The starting design is a nanobody of 120 residues directed against a DUF4259 domain-containing protein from Gammaproteobacteria. Residues are numbered sequentially along each chain, not by an antibody scheme.

Target sequence: MGAWGIKTFENDDASDWVCELEDASGTSVIENAFEFEDDYIESPEGSEALAAAEVLLALKGKARDNLPEEVTNWVKSNKELDVTKLIPKAIDSVKKILSEDSELNELWEESDDFDSWFKDVAELVMALENS

Starting nanobody: EVQLVESGGGLVQAGGSLRLSCAASGFEIVSSLGTWYRQAPGKEREWVAAIVLFDLTGYADSVKGRFTISRDNSKNTVYLQMNSLKPEDTAVYYCNVLRVGPYGGTYDYWGQGTQVTVSS

Predicted starting complex, target first:
């Protein structure tokens, strides 16, 4: 599972997704991150969706702290993209990640860090609602 | 200016119920994270339950199935319904409300606490 912290980009799945973002133009890589194969969200899909949600906030000029440099650079190069239509889907995705239909939620719930993770992802969805 | 006023604490026998309220003034709770913490004498403060938006909730294992956090935006109030109370639930309960500001900063507000005492 390759996680070293509770924050969005502090895991291998998010880091791998950033590599995909760096090679992309347009919004397709971001849009695909919100497309889940089943009603239950596997942890790699959840990690990618959280990373994509952070990128949406950054494109709206409301980036959270501590984005990877690669993400910040990509956002600077792609500021012209209008992602307003993607915000509702991002909100729905992050809400589902905070639910029992999410492997990330199940894994963090079993750890001593669940409260910190829950708070961090809750702050993300609140930021999306206010974007 | 900004206030959180907790109420609903008191003395109750084991197996009983209490409902805590956390009424906010000076700001709107509609887009905030509401959290209940508790602290027993001689122990560290512990997280109990949280609610974000009106429908997303999380609970500490020790209270899951017994406590329900909720929110009424029209009354600008966060609630904690506590059922099947145990002596181990005895603590001062604190309401915390966190907002995200327009520039990404967080604003953190605390109530003064309300005592809950569960007798055996």
């Amino acid at each position: 599972m390759g996680a070293w912290g509770i924050k969005t980009f502090e895991n291998d799945d998010a880091s791998d997704w950033v590599c995909e973002l760096e090679d992309a133009s347009g919004t397709s890589v971001i849009e695909n991150a919100f497309e889940f194969e089943d009603d239950y969200i596997e942890s790699p899909e959840g990690s990618e969706a959280l990373a994509a949600a952070e990128v949406l906030l950054a494109l709206k000029g409301k980036a959270r702290d501590n984005l990877p440099e690669e993400v910040t650079n990509w956002v600077k190069s792609n500021k012209e993209l209008d992602v307003t239509k993607l915000i509702p889907k991002a909100i729905d995705s992050v809400k589902k990640i905070l639910s029992e239909d999410s492997e990330l939620n199940e894994l963090w719930e079993e750890s001593d860090d669940f409260d910190s993770w829950f708070k961090d992802v809750a702050e993300l969805v609140m930021a999306l609602e206010n974007s | 200016e900004v206030q959180l006023v907790e109420s609903g604490g008191g003395l109750v026998q084991a197996g009983g119920s209490l409902r805590l309220s956390c009424a906010a003034s000076g700001f709107e709770i509609v887009s905030s994270l509401g959290t209940w913490y508790r602290q027993a004498p001689g122990k560290e403060r512990e997280w109990v339950a949280a609610i974000v938006l009106f429908d997303l909730t999380g609970y500490a294992d020790s209270v899951k199935g017994r406590f329900t956090i909720s929110r009424d935006n029209s009354k600008n109030t966060v609630y904690l319904q506590m059922n099947s109370l145990k002596p181990e639930d005895t603590a001062v309960y604190y309401c915390n409300v966190l907002r995200v500001g327009p520039y990404g900063g967080t604003y953190d507000y605390w109530g003064q606490g309300t005592q809950v005492t569960v007798s055996s």

The structures and binding effects described here, however plausible, are computed predictions and have not been measured.

The nanobody rests on a largely helical surface of the target. From CDR1, Leu33 packs against the target's Lys119, Ala122 and Met126. In CDR2, Ala50 meets target Phe118, Val52 meets Ala122 and Met126, Leu53 spans Lys95, Val125 and Glu129, and Leu56 lies against Lys95. CDR3 places Leu98 on the target's Glu123 and Val100 on its Met126. The framework also takes part: Trp47 packs on target Phe114 and Asp115, and Lys64 forms a salt bridge with target Glu109. Each step edits the template, meaning the best design so far, and is compared with it.

## Step 1: L56I

Leu56 in CDR2 packs against the target's Lys95. Replacing it with its isomer, isoleucine, is predicted to strengthen binding greatly. Ile56 keeps the lysine contact and also reaches target Leu98. Because size and hydrophobicity hardly change, the gain probably comes from shape, with the branch nearer the backbone better suiting this nonpolar patch. The edit enters the template.

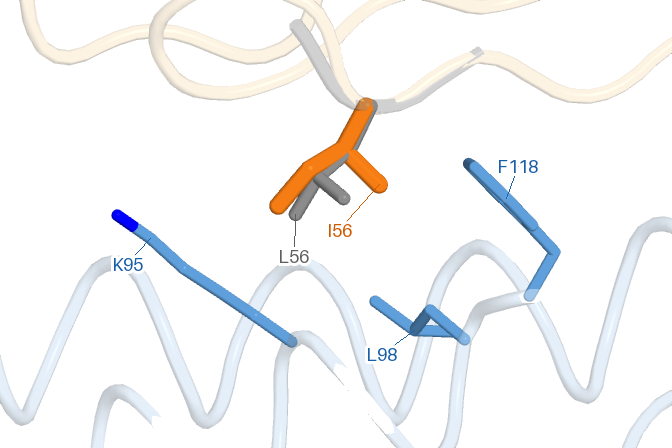
L56I beside target Lys95, Leu98 and Phe118, with the old side chain in gray, the new one in orange and the target's residues in blue. Here and below, any dashes link polar atoms that lie close in one sampled model; a bond that most other predictions lack is treated as absent in the text.

## Step 2: L33Y

This edit puts tyrosine in place of CDR1's Leu33, which lies across target Lys119, Ala122 and Met126. The variant is a poorer predicted binder. The nanobody adopts a different pose, in which Tyr33 meets target Lys95 and Val125 instead. The ring may be too large for the space that leucine occupies, and the template is unchanged.

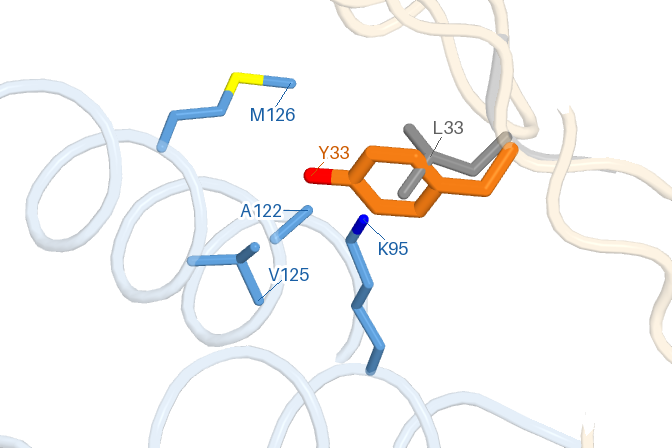
L33Y with target Lys95, Ala122, Val125 and Met126, the template superposed on the variant's pose.

## Step 3: I56E + Y59L + L98K + P102Y

In the template, Ile56 packs on target Lys95 and Leu98, and the nanobody's own Leu98 packs on target Glu123. Tyr59 and Pro102 only graze the target's Phe114 and Lys62, respectively. With all four replaced, predicted affinity falls sharply, and the complex cannot be modelled with confidence. Glu56 would bring charge to a nonpolar contact, and Lys98 could be repelled by target Lys119, but no single edit can be blamed. None is kept.

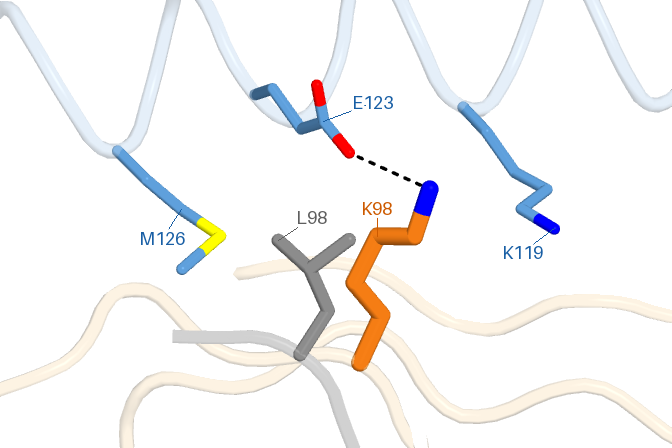
L98K shown with target Lys119, Glu123 and Met126.

## Step 4: L33V

Leu33, still against target Lys119, Ala122 and Met126, is shortened to valine. The variant underperforms badly in silico and yields no reliable binding geometry. Valine may be too short to cover the small Ala122 and its neighbours. Taken with the tyrosine result, this suggests that the site demands a particular size and shape, so leucine stays.

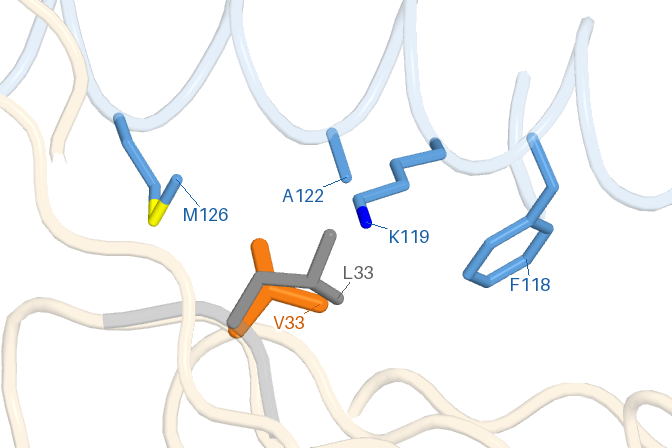
L33V near target Phe118, Lys119, Ala122 and Met126.

## Step 5: A50G + D108L

Ala50 in CDR2 packs against target Phe118, while Asp108 in CDR3 brushes target Lys119. Together, the edits are predicted to weaken binding severely. The pose shifts, leaving Gly50 in marginal contact with target Met126 and Leu108 without a consistent partner. Losing either the methyl group against the ring or the negative charge near the lysine could be responsible. Both edits are discarded.

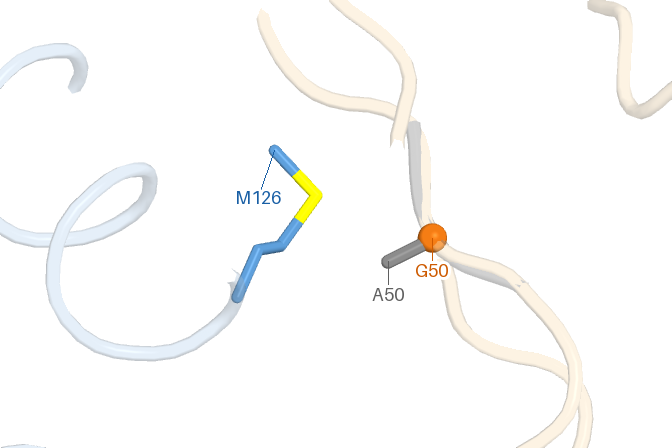
A50G and target Met126, with the template overlaid on the variant's pose.

## Step 6: V52N + L53F

These neighbouring CDR2 positions both touch the target, Val52 at Ala122 and Met126, and Leu53 at Lys95, Val125 and Glu129. The double variant is a far poorer predicted binder, with no dependable placement on the target. Asparagine would set a polar amide against nonpolar side chains, and phenylalanine might crowd the adjacent site, though their effects cannot be separated. The template stands.

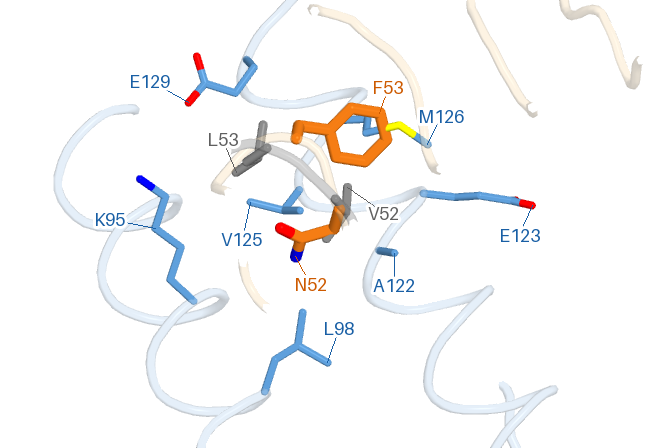
V52N + L53F laid onto the template's pose, among target residues including Lys95, Ala122, Val125, Met126 and Glu129.

## Step 7: S31T + A50D

Ser31 in CDR1 lightly touches target Met126 and Asn130, and Ala50 sits on target Phe118. Predicted affinity falls steeply with these edits, and no convincing pose emerges. Asp50 is the likelier cause, since it would press a carboxylate against an aromatic ring near the target's Asp115, but it is not tested alone. Neither edit is retained.

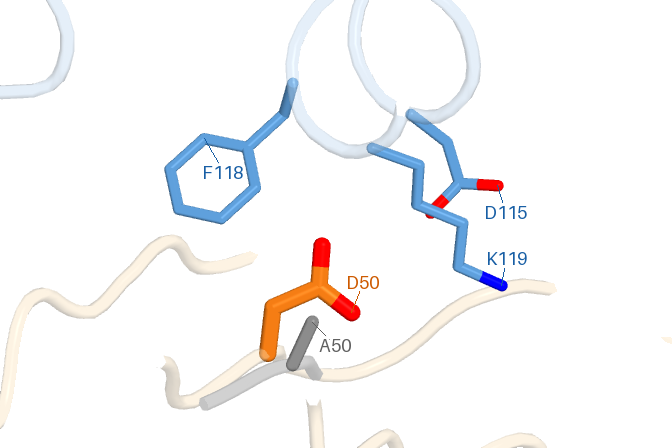
A50D beside target Asp115, Phe118 and Lys119.

## Step 8: L53K

Lysine replaces Leu53, which packs on target Lys95, Val125 and Glu129. This edit is predicted to weaken binding greatly. Lys53 nevertheless forms a salt bridge with Glu129, and the nanobody's Phe54 comes to lie against target Ile91, Lys95 and Val125. These contacts do not explain the loss. Possibly a long, charged side chain is costly to confine so near Lys95. The edit is dropped.

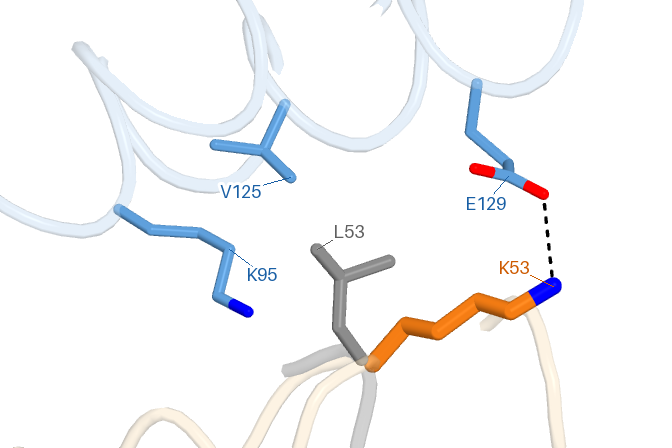
L53K with target Lys95, Val125 and Glu129.

## Step 9: L53T + V100I

Leu53, on the same target residues, now becomes threonine, while CDR3's Val100, which packs on target Met126, becomes isoleucine. The pair outperforms the template in silico. Thr53 packs against target Glu129 and hydrogen-bonds to it, and Ile100 extends from Met126 to Ala127. Elsewhere, the nanobody's Trp47 gains target Phe118, and its Phe54 gains Ile91 and Lys95. A compact polar residue at 53, extra nonpolar surface at 100, or both may account for the gain. Both edits are carried forward.

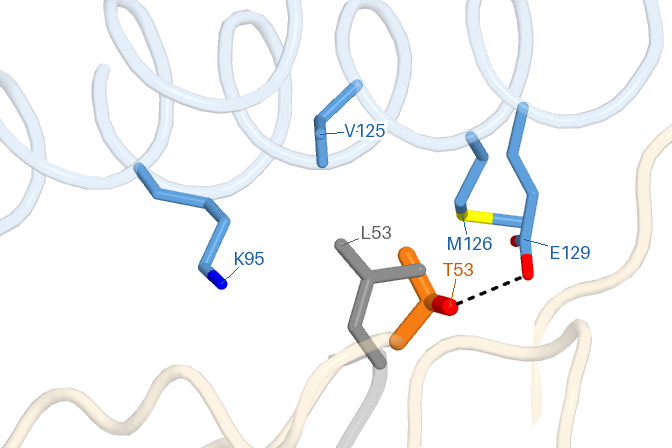
L53T near target Lys95, Val125, Met126 and Glu129.

## Step 10: V52L

Val52, which in the current template touches target Ala122, Val125 and Met126, is lengthened to leucine. Predicted affinity rises. Leu52 has the same partners, so it probably fills the space between them more completely. The gain comes even though Thr53 loses its hydrogen bond and packing with target Glu129, and Trp47 leaves target Phe118, suggesting that those contacts are dispensable. Leu52 joins the template.

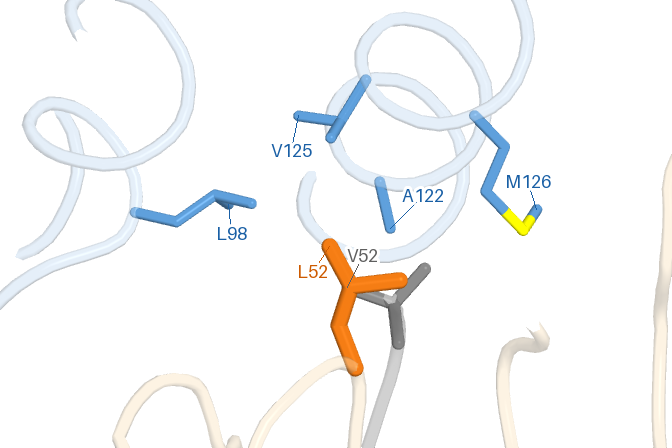
V52L among target Leu98, Ala122, Val125 and Met126.

## Step 11: L33I + L98P

The nanobody's Leu33 packs on target Lys119, Ala122 and Met126, and its Leu98 now touches target Glu123 and Met126. Changing both gives a much poorer predicted binder whose position on the target is uncertain. Isoleucine branches near the backbone, as valine does, and may fit position 33 poorly, while proline could distort the base of CDR3. Either might suffice, and both leucines remain.

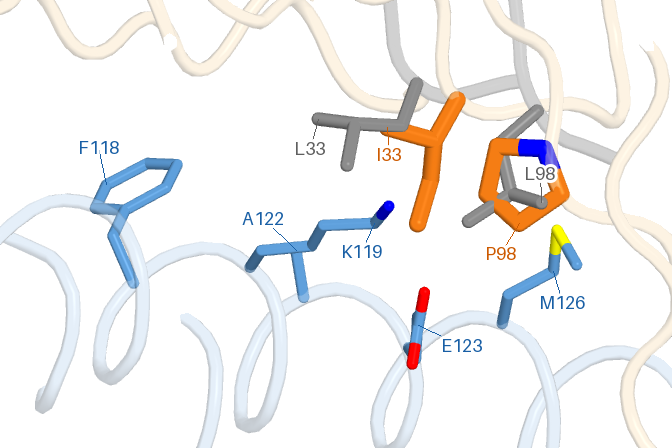
L33I + L98P with target Phe118, Lys119, Ala122, Glu123 and Met126.

## Step 12: S31Y + G58A + L98E + D108E

Of these nanobody residues, only Leu98 packs firmly, against target Glu123 and Met126. Ser31 skims target Met126, Gly58 skims Phe114 and Phe118, and Asp108 has no persistent contact. The combination is predicted to strengthen binding.

Glu98 and Glu108 each form a salt bridge with target Lys119. Glu98 also preserves the packing on Glu123 and Met126, although this puts it close to the like charge of Glu123. The new methyl group of Ala58 packs on both target phenylalanines, whereas Tyr31 remains marginal. Charge pairing and closer packing are both plausible contributors, and all four edits pass into the template without individual credit.

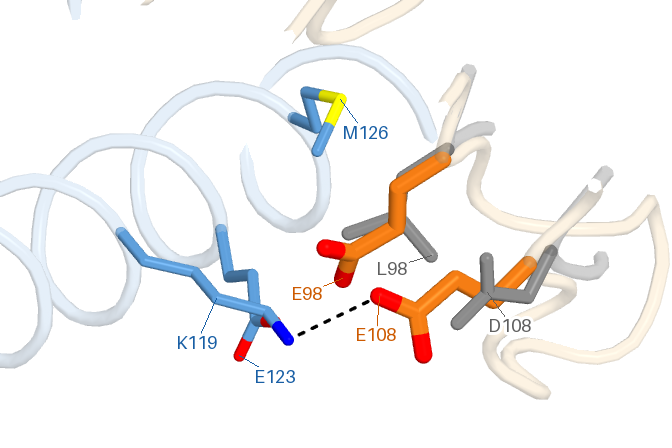
L98E and D108E beside target Lys119, Glu123 and Met126.

## Step 13: T53W

Thr53, by now in only faint contact with target Lys95, is exchanged for tryptophan. The variant underperforms in silico. Trp53 packs on target Val125, Met126 and Glu129, and the nanobody's Tyr31, Leu52 and Phe54 pick up Glu129, Phe118 and Lys95, respectively. However, Leu52 loses Val125 and Met126, and Ile56 loses Lys95. The large ring appears to make its contacts at the expense of better-fitting neighbours, so threonine is kept.

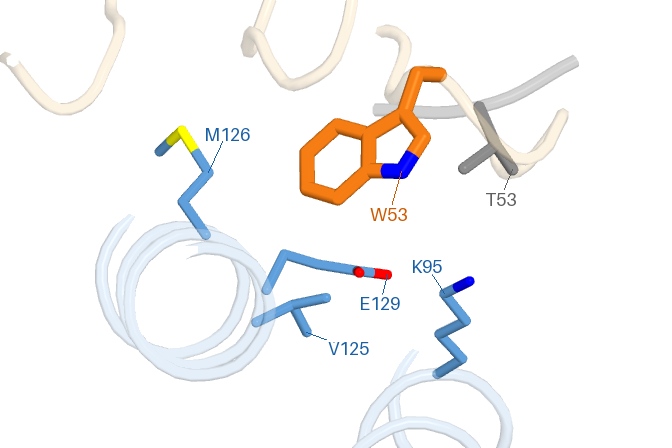
T53W shown with target Lys95, Val125, Met126 and Glu129.

## Step 14: E98W

Tryptophan is next placed at Glu98, which pairs with target Lys119 and packs on Glu123 and Met126. Predicted affinity falls substantially. Trp98 packs on Lys119 but cannot pair with its charge. The nanobody also loses the salt bridge from Glu108 to that lysine and a backbone hydrogen bond from Gly101 to target Asn130, although Ile100 gains Ala127. Since uncharged leucine was tolerated here, bulk that unsettles CDR3 probably adds to the cost of the lost charge. Glu98 is retained.

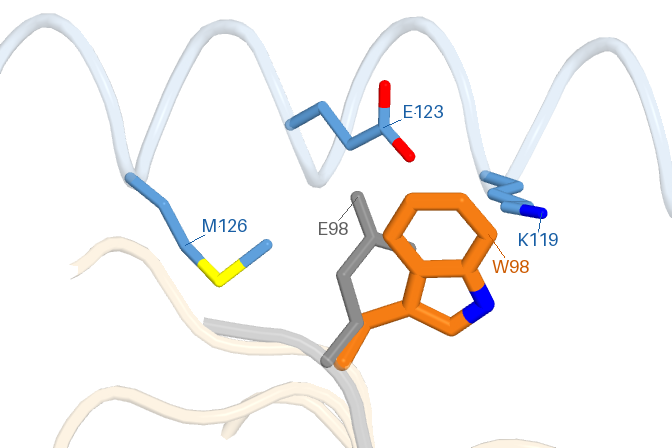
E98W near target Lys119, Glu123 and Met126.

## Step 15: T57R

Thr57 in CDR2 only grazes target Phe118. With arginine in its place, predicted affinity is essentially unchanged. Arg57 touches the ring just as lightly, so its added length and charge probably extend into solvent. The template keeps threonine.

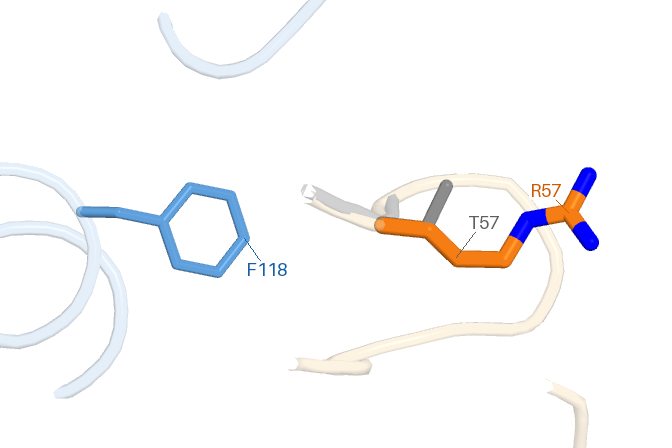
T57R and target Phe118.

## Step 16: L52I

Leu52, packed against target Ala122, Val125 and Met126, is changed to isoleucine. The edit is predicted to weaken binding. Ile52 holds Ala122 and Val125 but loses Met126. As leucine is also preferred over valine, branching farther from the backbone seems to suit this site, the reverse of the preference at position 56. The edit is not adopted.

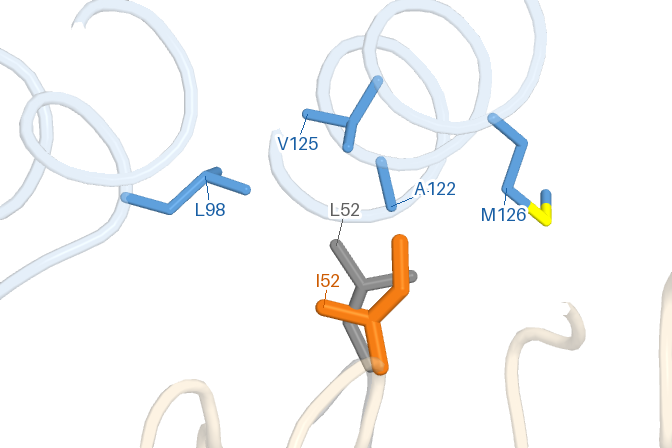
L52I with target Leu98, Ala122, Val125 and Met126.

## What the target favors

The best design is the template established in step 12. It carries S31Y + V52L + L53T + L56I + G58A + L98E + V100I + D108E, has a confidently modelled interface, and is a far better predicted binder than the starting nanobody.

Final nanobody: EVQLVESGGGLVQAGGSLRLSCAASGFEIVYSLGTWYRQAPGKEREWVAAILTFDITAYADSVKGRFTISRDNSKNTVYLQMNSLKPEDTAVYYCNVERIGPYGGTYEYWGQGTQVTVSS

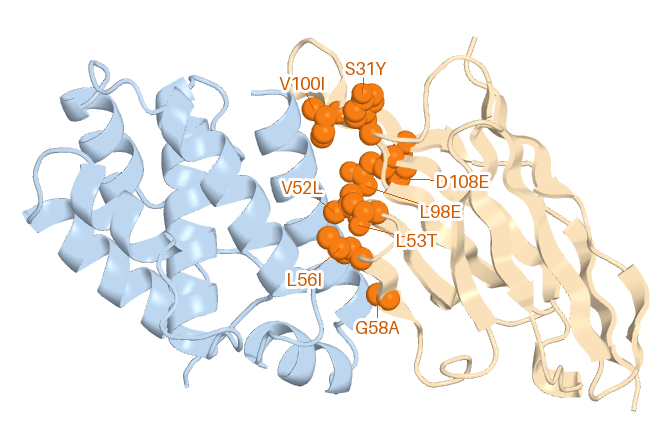
The whole final complex, with the target in pale blue, the nanobody in pale orange and side chains that differ from the start as orange spheres.

The predictions favor closely fitted aliphatic side chains over the target's helices. Leucine suits nanobody positions 33 and 52, which share target Ala122 and Met126, and isoleucine suits position 56, against target Lys95, Leu98 and Phe118. These preferences have the firmest support, from single edits. Alanines at 50 and 58 and the framework's Trp47 cover the target's Phe114 and Phe118, and Ile100 packs on its Met126 and Asn130, although these choices are not tested individually.

Around this core, the models favor glutamates at nanobody positions 98 and 108 to pair with target Lys119. They also retain the salt bridge from Lys64 to target Glu109 and the backbone hydrogen bond from Gly101 to target Asn130. Position 53 appears best served by a compact, uncharged residue, while position 57 tolerates either threonine or arginine.

The predictions disfavor large aromatic rings at 33, 53 and 98, lysine at 53, and valine at 33. Evidence from combined edits also cautions against charged or polar groups at 50, 52 and 56, and against removing the methyl group at 50. Throughout, a new contact is favored only when it does not cost the fit of the surrounding side chains.